The target is the ribosomal protein bS18-alanine N-acetyltransferase from Bacillota, shown possibly as a single domain; enzymes of this family acetylate the N-terminal alanine of ribosomal protein bS18. The binder is a 125-residue nanobody. Its structures and the changes in its binding are all computed by a structure prediction model, and nothing here is measured at the bench.

Target sequence: MRFERLEYKHLSQMAEIEREAFDMPWTENMFIPEVENPSAYYIVGVRGEEVVCYGGFHSVLDEAHVTNIAVKSTDRGKGIGKFLMSELISRAKLKGASVMMLEVRDGNVPAIKLYEGFGFRVVGVRKKYYNNLHDALIMTLDLNEDANGGV

Starting nanobody sequence: QVQLQESGGGLVQPGGSLRLSCAASGFWDSIGIVGWFRQAPGKEREFVAASNTQSGSTNYADSVKGRFTISTDNAKNTVYLQMNSLNSGDTAVYYCAAMNNPRLSFLEEALIRYWGQGTQVTVSS

The two are predicted to dock like this:
């Protein structure tokens, strides 16, 4: 599997993975602006021409706001999500972010455990008013506190 | 590219009503959450109301709940804000705002992808 930056050629397959992975998927049209967005960073994992996974964030001031992390269902449970999060954290640090933040459903135990393993902590809960979804957990990672082993 | 254009602002007496409109040019499908912020002179910009374009669900700031109603017309790519029982505290520039991500439960200012130019609402006796 090879990792590359987000390009327009990835978007149709990313939208397919979104429909598979999420109750409220991003559409191809929602991804189009992300290709041109200088504040966005995305990494896409490919196997030949097949999109297998992707993840991204928006840089806003000194914060990195995770937008998407997704792995094709046939490739889940292989540590790809952990690799994607590690790469996003590394890039956010290089861009000078002091905190990374994300929103996750309170019922998504595997994702919550993954994020806690990186040192993300719950800092708030937001009530879901959209569809009959669970409340959302707001989790943050302080990027400056992990500098002890830094290069 | 999505562009947002507000209209419907103006001068109104206390207790009156106004309806703001925000038309989106470009693909409505690139918008997950749409809504309104406002900024009074000398104050920070504040959230007013939001609607999720996929579910139609709404959220309001406490200061406007029961007086303001957000709605959408997906066929016209337009969001509306009906403002009733207006008072001097509602005087502000009102901004249309939108985010890509339909999975968030709220319209977060730091994540706004698209902003309108703003429309002035003035409540005066």
């Amino acid at each position: 599997m090879r990792f590359e930056r987000l390009e327009y050629k990835h978007l149709s397959q990313m939208a397919e993975i979104e429909r598979e992975a999420f109750d409220m998927p991003w559409t191809e049209n929602m991804f189009i602006p992300e290709v041109e967005n200088p504040s966005a960073y995305y990494i896409v994992g490919v196997r030949g021409e097949e999109v297998v996974c992707y993840g991204g964030f928006h840089s806003v001031l000194d914060e990195a706001h995770v937008t998407n992390i997704a792995v094709k269902s046939t490739d889940r449970g292989k540590g790809i999500g952990k690799f994607l999060m590690s790469e996003l954290i590394s890039r956010a640090k290089l861009k000078g972010a002091s905190v990374m933040m994300l929103e996750v459903r309170d019922g998504n135990v595997p994702a919550i455990k993954l994020y806690e393993g990186f040192g993300f902590r719950v800092v708030g809960v937001r009530k879901k008013y959209y569809n009959n979804l669970h409340d959302a957990l707001i989790m943050t990672l302080d990027l400056n506190e992990d500098a002890n082993g830094g290069v | 590219q999505v562009q947002l254009q507000e209209s419907g602002g103006g001068l109104v007496q206390p207790g009156g009503s106004l309806r703001l409109s925000c038309a989106a040019s470009g693909f409505w499908d690139s918008i997950g959450i749409v809504g309104w912020f406002r900024q009074a002179p000398g104050k920070e910009r504040e959230f007013v109301a939001a609607s999720n374009t996929q579910s139609g669900s709404t959220n309001y700031a406490d200061s406007v709940k029961g007086r303001f109603t957000i709605s959408t017309d997906n066929a016209k790519n337009t969001v509306y804000l009906q403002m009733n029982s207006l008072n001097s505290g509602d005087t502000a520039v009102y901004y249309c705002a939108a985010m890509n991500n339909p999975r968030l439960s709220f319209l977060e200012e730091a994540l706004i992808r698209y902003w309108g130019q703003g429309t002035q609402v003035t409540v005066s006796s």

Both chains are numbered sequentially from their first residue, so nanobody positions do not follow an antibody numbering scheme.

The site on the target combines a loop, Phe22 to Thr27, with helix residues Glu18, Asn29, Met30, Pro33 and Glu34, and a strand surface that includes His58, Val60, His65, Thr67, Glu103 and Arg126. It is therefore a mixed surface: greasy and aromatic around Met24, Trp26 and Met30, acidic at Glu18, Glu34 and Glu103, and polar in between. In the starting model, CDR3 of the nanobody makes most of the contacts. Its Asn100, Asn101 and Pro102 meet the Trp26 region, and its Arg103 forms a salt bridge with target Glu18. CDR1 and CDR2 add smaller contacts at the edge.

### Trial 1: p.Arg113Tyr

This swap lies near the end of CDR3, where the binder's Arg113 packs on target Asn37. Relative to the baseline, here the starting design, p.Arg113Tyr is predicted to weaken the association with the target by a large margin, and the baseline stands. The model finds no reliable placement for this mutant, so Tyr113 cannot be assigned contacts, and the cause of the loss stays open.

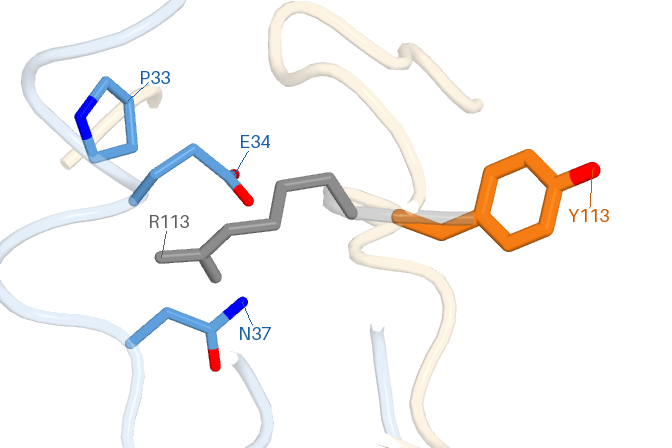
Close-up of p.Arg113Tyr laid onto the earlier design's pose, with the old side chain gray, the new one orange and target residues Pro33, Glu34 and Asn37 blue. Throughout, dashed lines are the polar contacts of just the one model drawn; only those that persist from model to model count as bonds in the text.

### Trial 2: p.Ser55Asp

Ser55 sits in CDR2 and only grazes target Tyr130 and Asn131. The swap p.Ser55Asp is computed to be favorable for binding, a plain gain, and the mutant becomes the baseline. Asp55 itself makes only slight contact, with Met24 and Tyr130. Around it, the binder's Phe27 now packs on Ile32, Asn52 packs on Met24, and Ser30 moves from Asn29 to Pro33, while the backbone hydrogen bond from Asp29 to Thr27 is lost. These contacts do not clearly explain the gain.

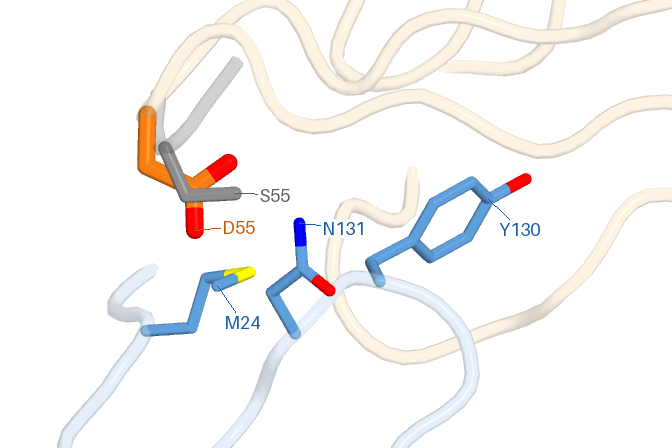
Close-up of p.Ser55Asp with target residues Met24, Tyr130 and Asn131.

### Trial 3: p.Arg103His and p.Leu104Phe

Two neighboring CDR3 residues change together. Arg103 forms a salt bridge with target Glu18, packs on Phe22 and Met24, and hydrogen-bonds through its side chain to the backbone of Met24 and Thr67. Leu104 packs on target Glu103. Once p.Arg103His and p.Leu104Phe are made, the predicted interaction with the target is severely undermined, and the baseline is kept. The mutant has no dependable pose. Histidine is shorter than arginine and less reliably charged, so losing the pairing with Glu18 is a likely contributor, though the pair does not separate the two swaps.

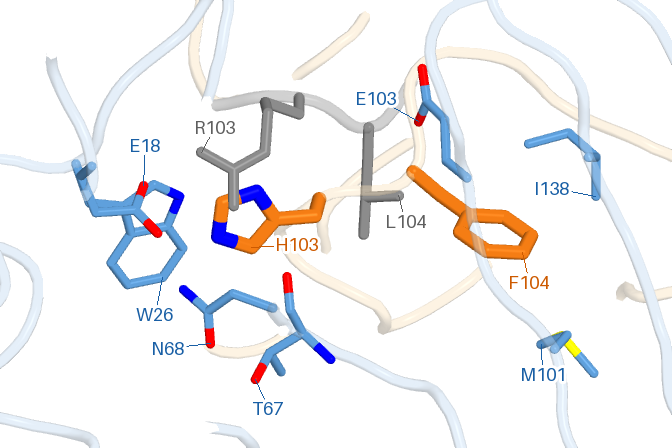
Close-up of p.Arg103His and p.Leu104Phe with target residues Glu18, Trp26, Thr67, Asn68, Met101, Glu103 and Ile138.

### Trial 4: p.Arg113Tyr

The first swap returns on the Asp55 background. Here Arg113 is better engaged: it forms a salt bridge with target Glu34, packs on Pro33 and Asn37, and hydrogen-bonds through its side chain to the backbone of Pro33. If we introduce p.Arg113Tyr, what we can expect to see is much looser binding, and the baseline does not change. Again no trustworthy pose emerges. Tyrosine cannot replace the salt bridge with Glu34, which may account for part of the loss in this background.

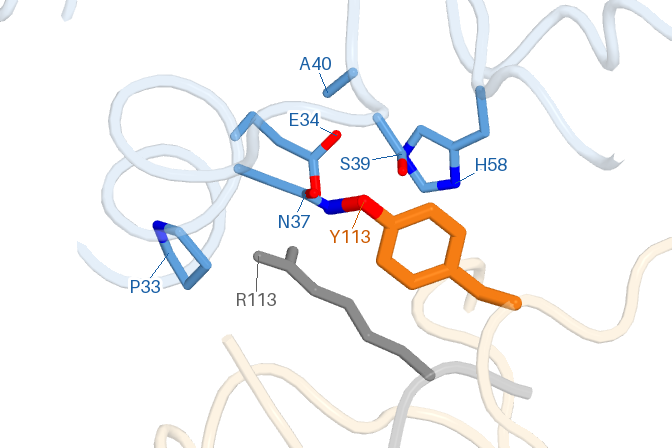
Close-up of p.Arg113Tyr with target residues Pro33, Glu34, Asn37, Ser39, Ala40 and His58.

### Trial 5: p.Gln54Arg

Gln54, in CDR2, packs on target Met24 and Met30. Binding was evaluated computationally for p.Gln54Arg, which is predicted to hurt it badly, so the baseline stays in place. The model gives no confident arrangement for Arg54. A plausible reason is that a positive charge is poorly suited to a position whose neighbors are two nonpolar methionines.

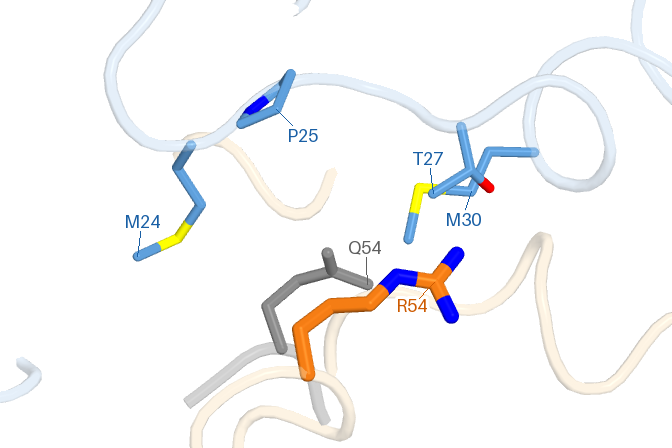
Close-up of p.Gln54Arg laid onto the earlier design's pose, with target residues Met24, Pro25, Thr27 and Met30.

### Trial 6: p.Tyr114Leu

Tyr114, late in CDR3, just brushes target Pro33. Relative to the baseline, p.Tyr114Leu is predicted to weaken the association with the target greatly, and the mutant is set aside. Its pose is too uncertain to read contacts from. So light a touch on Pro33 does not explain so large a loss.

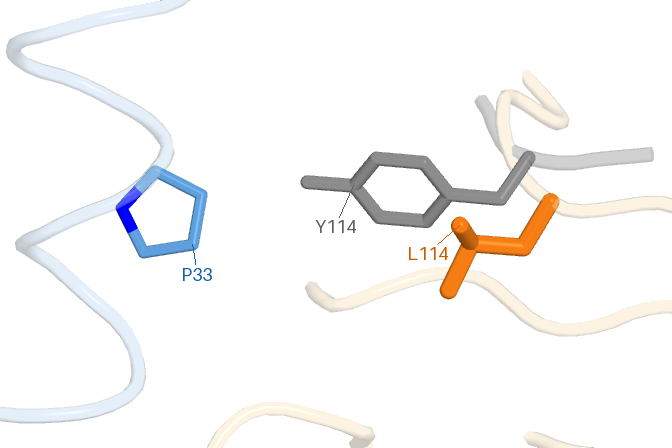
Close-up of p.Tyr114Leu with target residue Pro33.

### Trial 7: p.Glu108Arg and p.Ile112Val

Neither CDR3 residue has a steady contact with the target in the baseline. Together, p.Glu108Arg and p.Ile112Val are computed to be favorable for binding, a plain improvement, and the double mutant is the new baseline. Arg108 now forms a salt bridge with target Glu103, while Val112 still has no steady contact. The binder also shifts: Asp29 regains its backbone hydrogen bond to Thr27 and adds a hydrogen bond to Asn29, and Ser30 returns to Asn29. The packing of Phe27 on Ile32, Ser30 on Pro33 and Asn52 on Met24 is given up. Opposite charges at Arg108 and Glu103 probably help, but the share of each swap is not isolated.

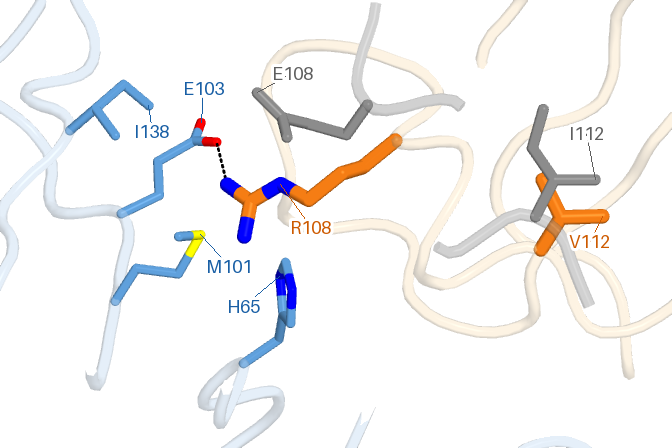
Close-up of p.Glu108Arg and p.Ile112Val with target residues His65, Met101, Glu103 and Ile138.

### Trial 8: p.Arg113Tyr

In the shifted pose, Arg113 packs only on target Pro33, and its salt bridge with Glu34 is gone. Once p.Arg113Tyr is made on this background, the interaction with the target is predicted to be strengthened, a plain gain, and the mutant becomes the baseline. Tyr113 packs on Pro33, Glu34, Asn37 and His58 and hydrogen-bonds to the last three. An aromatic ring with a hydroxyl can offer both kinds of contact. Since the same swap fares badly on the two earlier backgrounds, its value appears to depend on the pose around it.

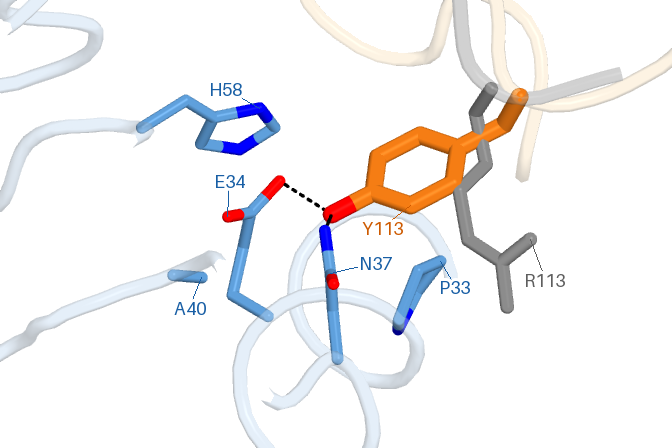
Close-up of p.Arg113Tyr with target residues Pro33, Glu34, Asn37, Ala40 and His58.

### Trial 9: p.Leu111Val

Leu111, in CDR3, packs on target His58, His65 and Thr67. If we introduce p.Leu111Val, what the model leads us to expect is far looser binding, and the baseline holds. Val111 keeps only His65. Elsewhere, Asp55 no longer packs on Met24, nor Ala110 on Val60. Valine is smaller than leucine, so it probably fills this spot less well.

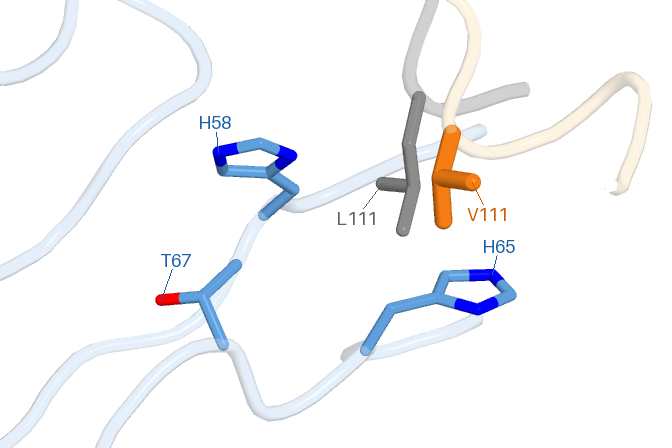
Close-up of p.Leu111Val with target residues His58, His65 and Thr67.

### Trial 10: p.Asn100Leu and p.Tyr113Glu

Asn100 packs on target Trp26 and Met30 and hydrogen-bonds through its side chain to Glu34 and to the backbone of Met30. Tyr113 has the packing and hydrogen bonds to Glu34, Asn37 and His58 described above, plus its packing on Pro33. Binding was evaluated computationally for p.Asn100Leu with p.Tyr113Glu, which is predicted to hurt it severely; the baseline remains. No confident pose is available. Leucine's side chain cannot hydrogen-bond, and Glu113 would bring a negative charge near Glu34, so either swap may contribute.

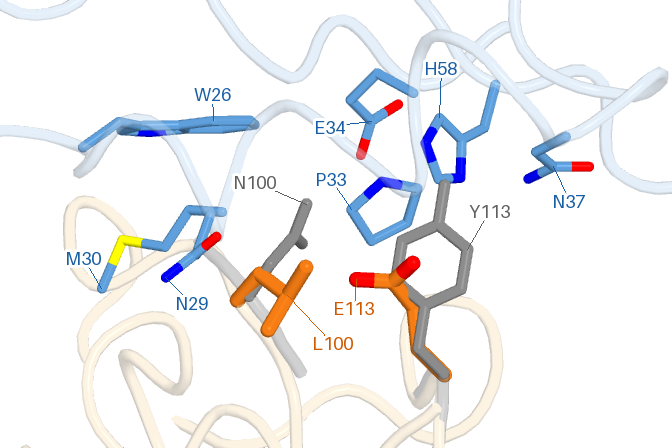
Close-up of p.Tyr113Glu and p.Asn100Leu laid onto the earlier design's pose, with target residues Trp26, Asn29, Met30, Pro33, Glu34, Asn37 and His58.

### Trial 11: p.Ser105Leu and p.Tyr113Thr

Ser105 hydrogen-bonds to target Glu103 through both backbone and side chain and packs on Arg126; Tyr113 keeps its contacts with Pro33, Glu34, Asn37 and His58. Relative to the baseline, p.Ser105Leu with p.Tyr113Thr is predicted to weaken the association with the target, a plain loss, and is not carried forward. Leu105 keeps the backbone hydrogen bond and packs on Lys128, Asp135 and Ala136, while Thr113 reaches only Pro33. The salt bridge from Arg108 to Glu103 disappears, as do Gln54's hydrogen bond to the Pro25 backbone and Arg103's packing on Met24. New contacts from Ser57, Tyr60 and Lys65 to target Lys128, Tyr130 and Tyr129 do not make up for this. The loss of polar contacts is a likely factor, but the two swaps cannot be told apart.

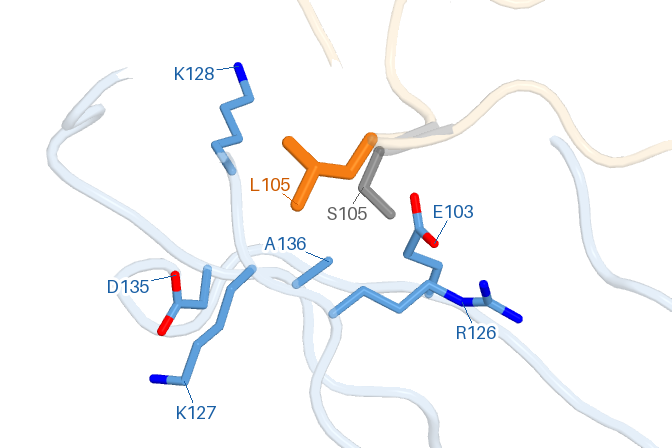
Close-up of p.Ser105Leu with target residues Glu103, Arg126, Lys127, Lys128, Asp135 and Ala136.

### Trial 12: p.Tyr113Lys

Tyr113 is swapped alone, with its packing and hydrogen bonds at Glu34, Asn37 and His58 at stake. The swap p.Tyr113Lys is computed to be strongly unfavorable for binding, and the baseline is retained. Lys113 merely skims Pro33 and Asn37. Hydrogen bonds from Asn101 to the Thr67 backbone and from Arg103 to Asn68 also vanish, along with Leu111's packing on Thr67. Lysine has no aromatic ring, and its positive charge forms no salt bridge with Glu34 here, so charge alone does not seem to be enough.

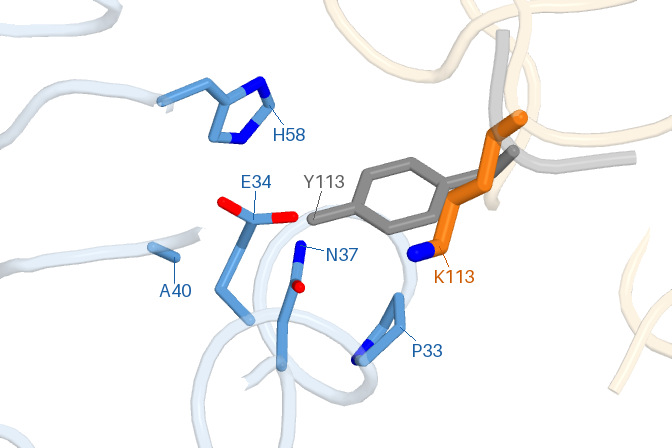
Close-up of p.Tyr113Lys with target residues Pro33, Glu34, Asn37, Ala40 and His58.

### Trial 13: p.Pro102Ser and p.Tyr113Val

Pro102, in CDR3, packs on target Met24, Trp26 and Met30, and Tyr113 holds the same contacts as before. Once p.Pro102Ser and p.Tyr113Val are made, the interaction with the target is predicted to be heavily undermined, and the baseline stands. Ser102 has only faint contact with Met24 and Trp26, Val113 packs on Pro33 alone, and Asn101 loses its hydrogen bond to Trp26. Both new side chains offer less nonpolar or aromatic surface, a likely cause that cannot be divided between them.

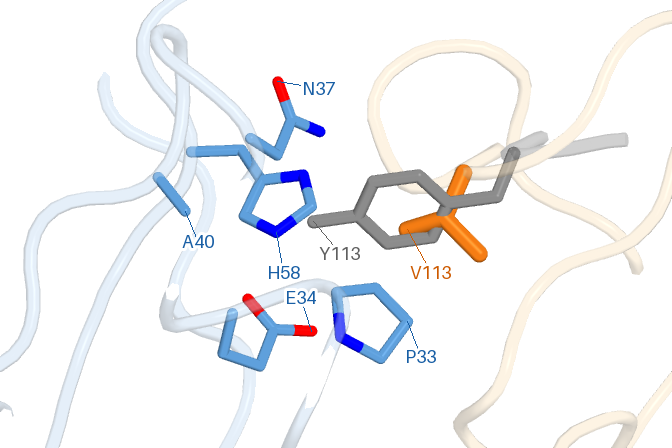
Close-up of p.Tyr113Val with target residues Pro33, Glu34, Asn37, Ala40 and His58.

### Trial 14: p.Tyr113Phe

This swap removes only the hydroxyl of Tyr113, which packs on Pro33 and both packs on and hydrogen-bonds to Glu34, Asn37 and His58. If we introduce p.Tyr113Phe, what we can expect to see is looser binding, a plain loss, and the baseline is unchanged. Phe113 still packs on all four residues but makes none of the hydrogen bonds. Ala110 gains packing on His65, and Gln54 loses its hydrogen bond to the Pro25 backbone. The hydroxyl therefore probably matters in addition to the ring.

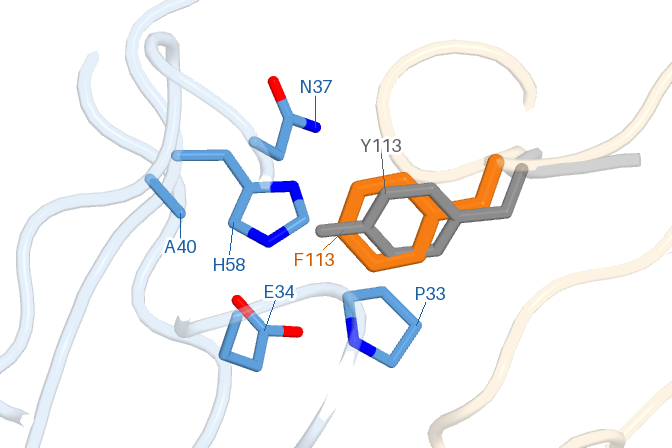
Close-up of p.Tyr113Phe with target residues Pro33, Glu34, Asn37, Ala40 and His58.

### Trial 15: p.Leu111Tyr and p.Tyr114Ile

Leu111 packs on target His58, His65 and Thr67, while Tyr114 only brushes Pro33. Binding was evaluated computationally for p.Leu111Tyr with p.Tyr114Ile, which is predicted to hurt it, a plain loss, leaving the baseline in place. Tyr111 packs on and hydrogen-bonds to His65 but drops His58 and Thr67, and Ile114 has no steady contact. Gln54's hydrogen bond to the Pro25 backbone, Arg103's packing on Met24 and Tyr113's hydrogen bond to Glu34 are also lost. The new hydrogen bond apparently does not repay these losses, though the swaps are not separated.

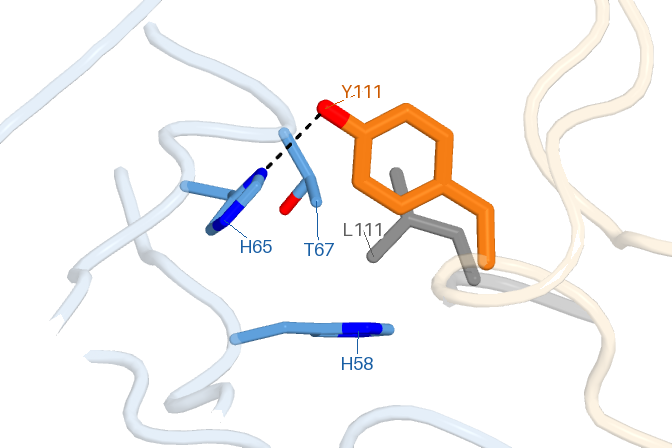
Close-up of p.Leu111Tyr with target residues His58, His65 and Thr67.

### The best design and what the target wants

The best design is the mutant from Trial 8, which carries p.Ser55Asp, p.Glu108Arg, p.Ile112Val and p.Arg113Tyr. It is predicted to bind far better than the starting nanobody, with a confidently modelled interface.

Final nanobody sequence: QVQLQESGGGLVQPGGSLRLSCAASGFWDSIGIVGWFRQAPGKEREFVAASNTQDGSTNYADSVKGRFTISTDNAKNTVYLQMNSLNSGDTAVYYCAAMNNPRLSFLREALVYYWGQGTQVTVSS

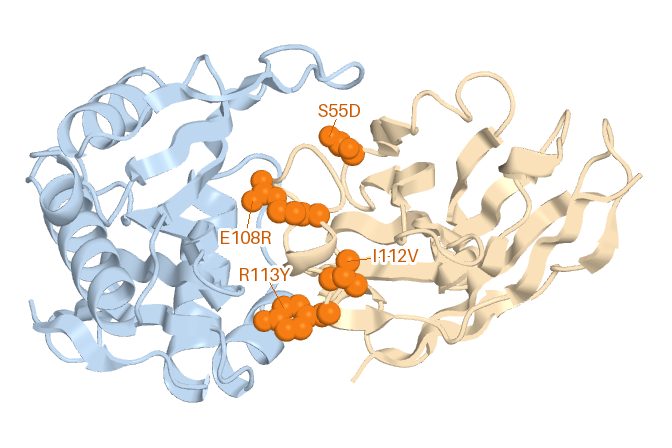
The whole final complex, with the target pale blue, the binder pale orange and the side chains that differ from the start shown as orange spheres.

The predictions favor a CDR3 that carries most of the interface. At 113, they favor tyrosine once the pose of the final design is in place. There, phenylalanine keeps the packing but loses the hydrogen bonds and ranks lower, and lysine does much worse. Threonine, valine and glutamate also appear in losing mutants, but always beside a second swap. On the two earlier backgrounds, tyrosine itself does badly, so this position is best judged together with its surroundings.

At 111, leucine suits the patch formed by His58, His65 and Thr67. Valine alone is much worse, and tyrosine loses when paired with a change at 114. Tyr114 is also worth keeping, since leucine alone is costly there, although its contacts do not show why.

Near Trp26, the model favors a side chain at 100 that can both pack and hydrogen-bond, as asparagine does, and the compact nonpolar proline at 102. Arg103 suits acidic Glu18, and small, polar Ser105 suits Glu103. Evidence at these four positions comes only from paired swaps, so it is suggestive. Arginine at 108 offers a matching charge to Glu103, but its gain arrives together with p.Ile112Val.

In CDR2, neutral Gln54 is favored over arginine beside the methionines, and aspartate at 55 over serine, for reasons the contacts leave unclear. Overall, the predictions advise against trimming the side chains that fill the nonpolar patches, against giving up polar groups that already have partners, and against adding a charge without a clear partner.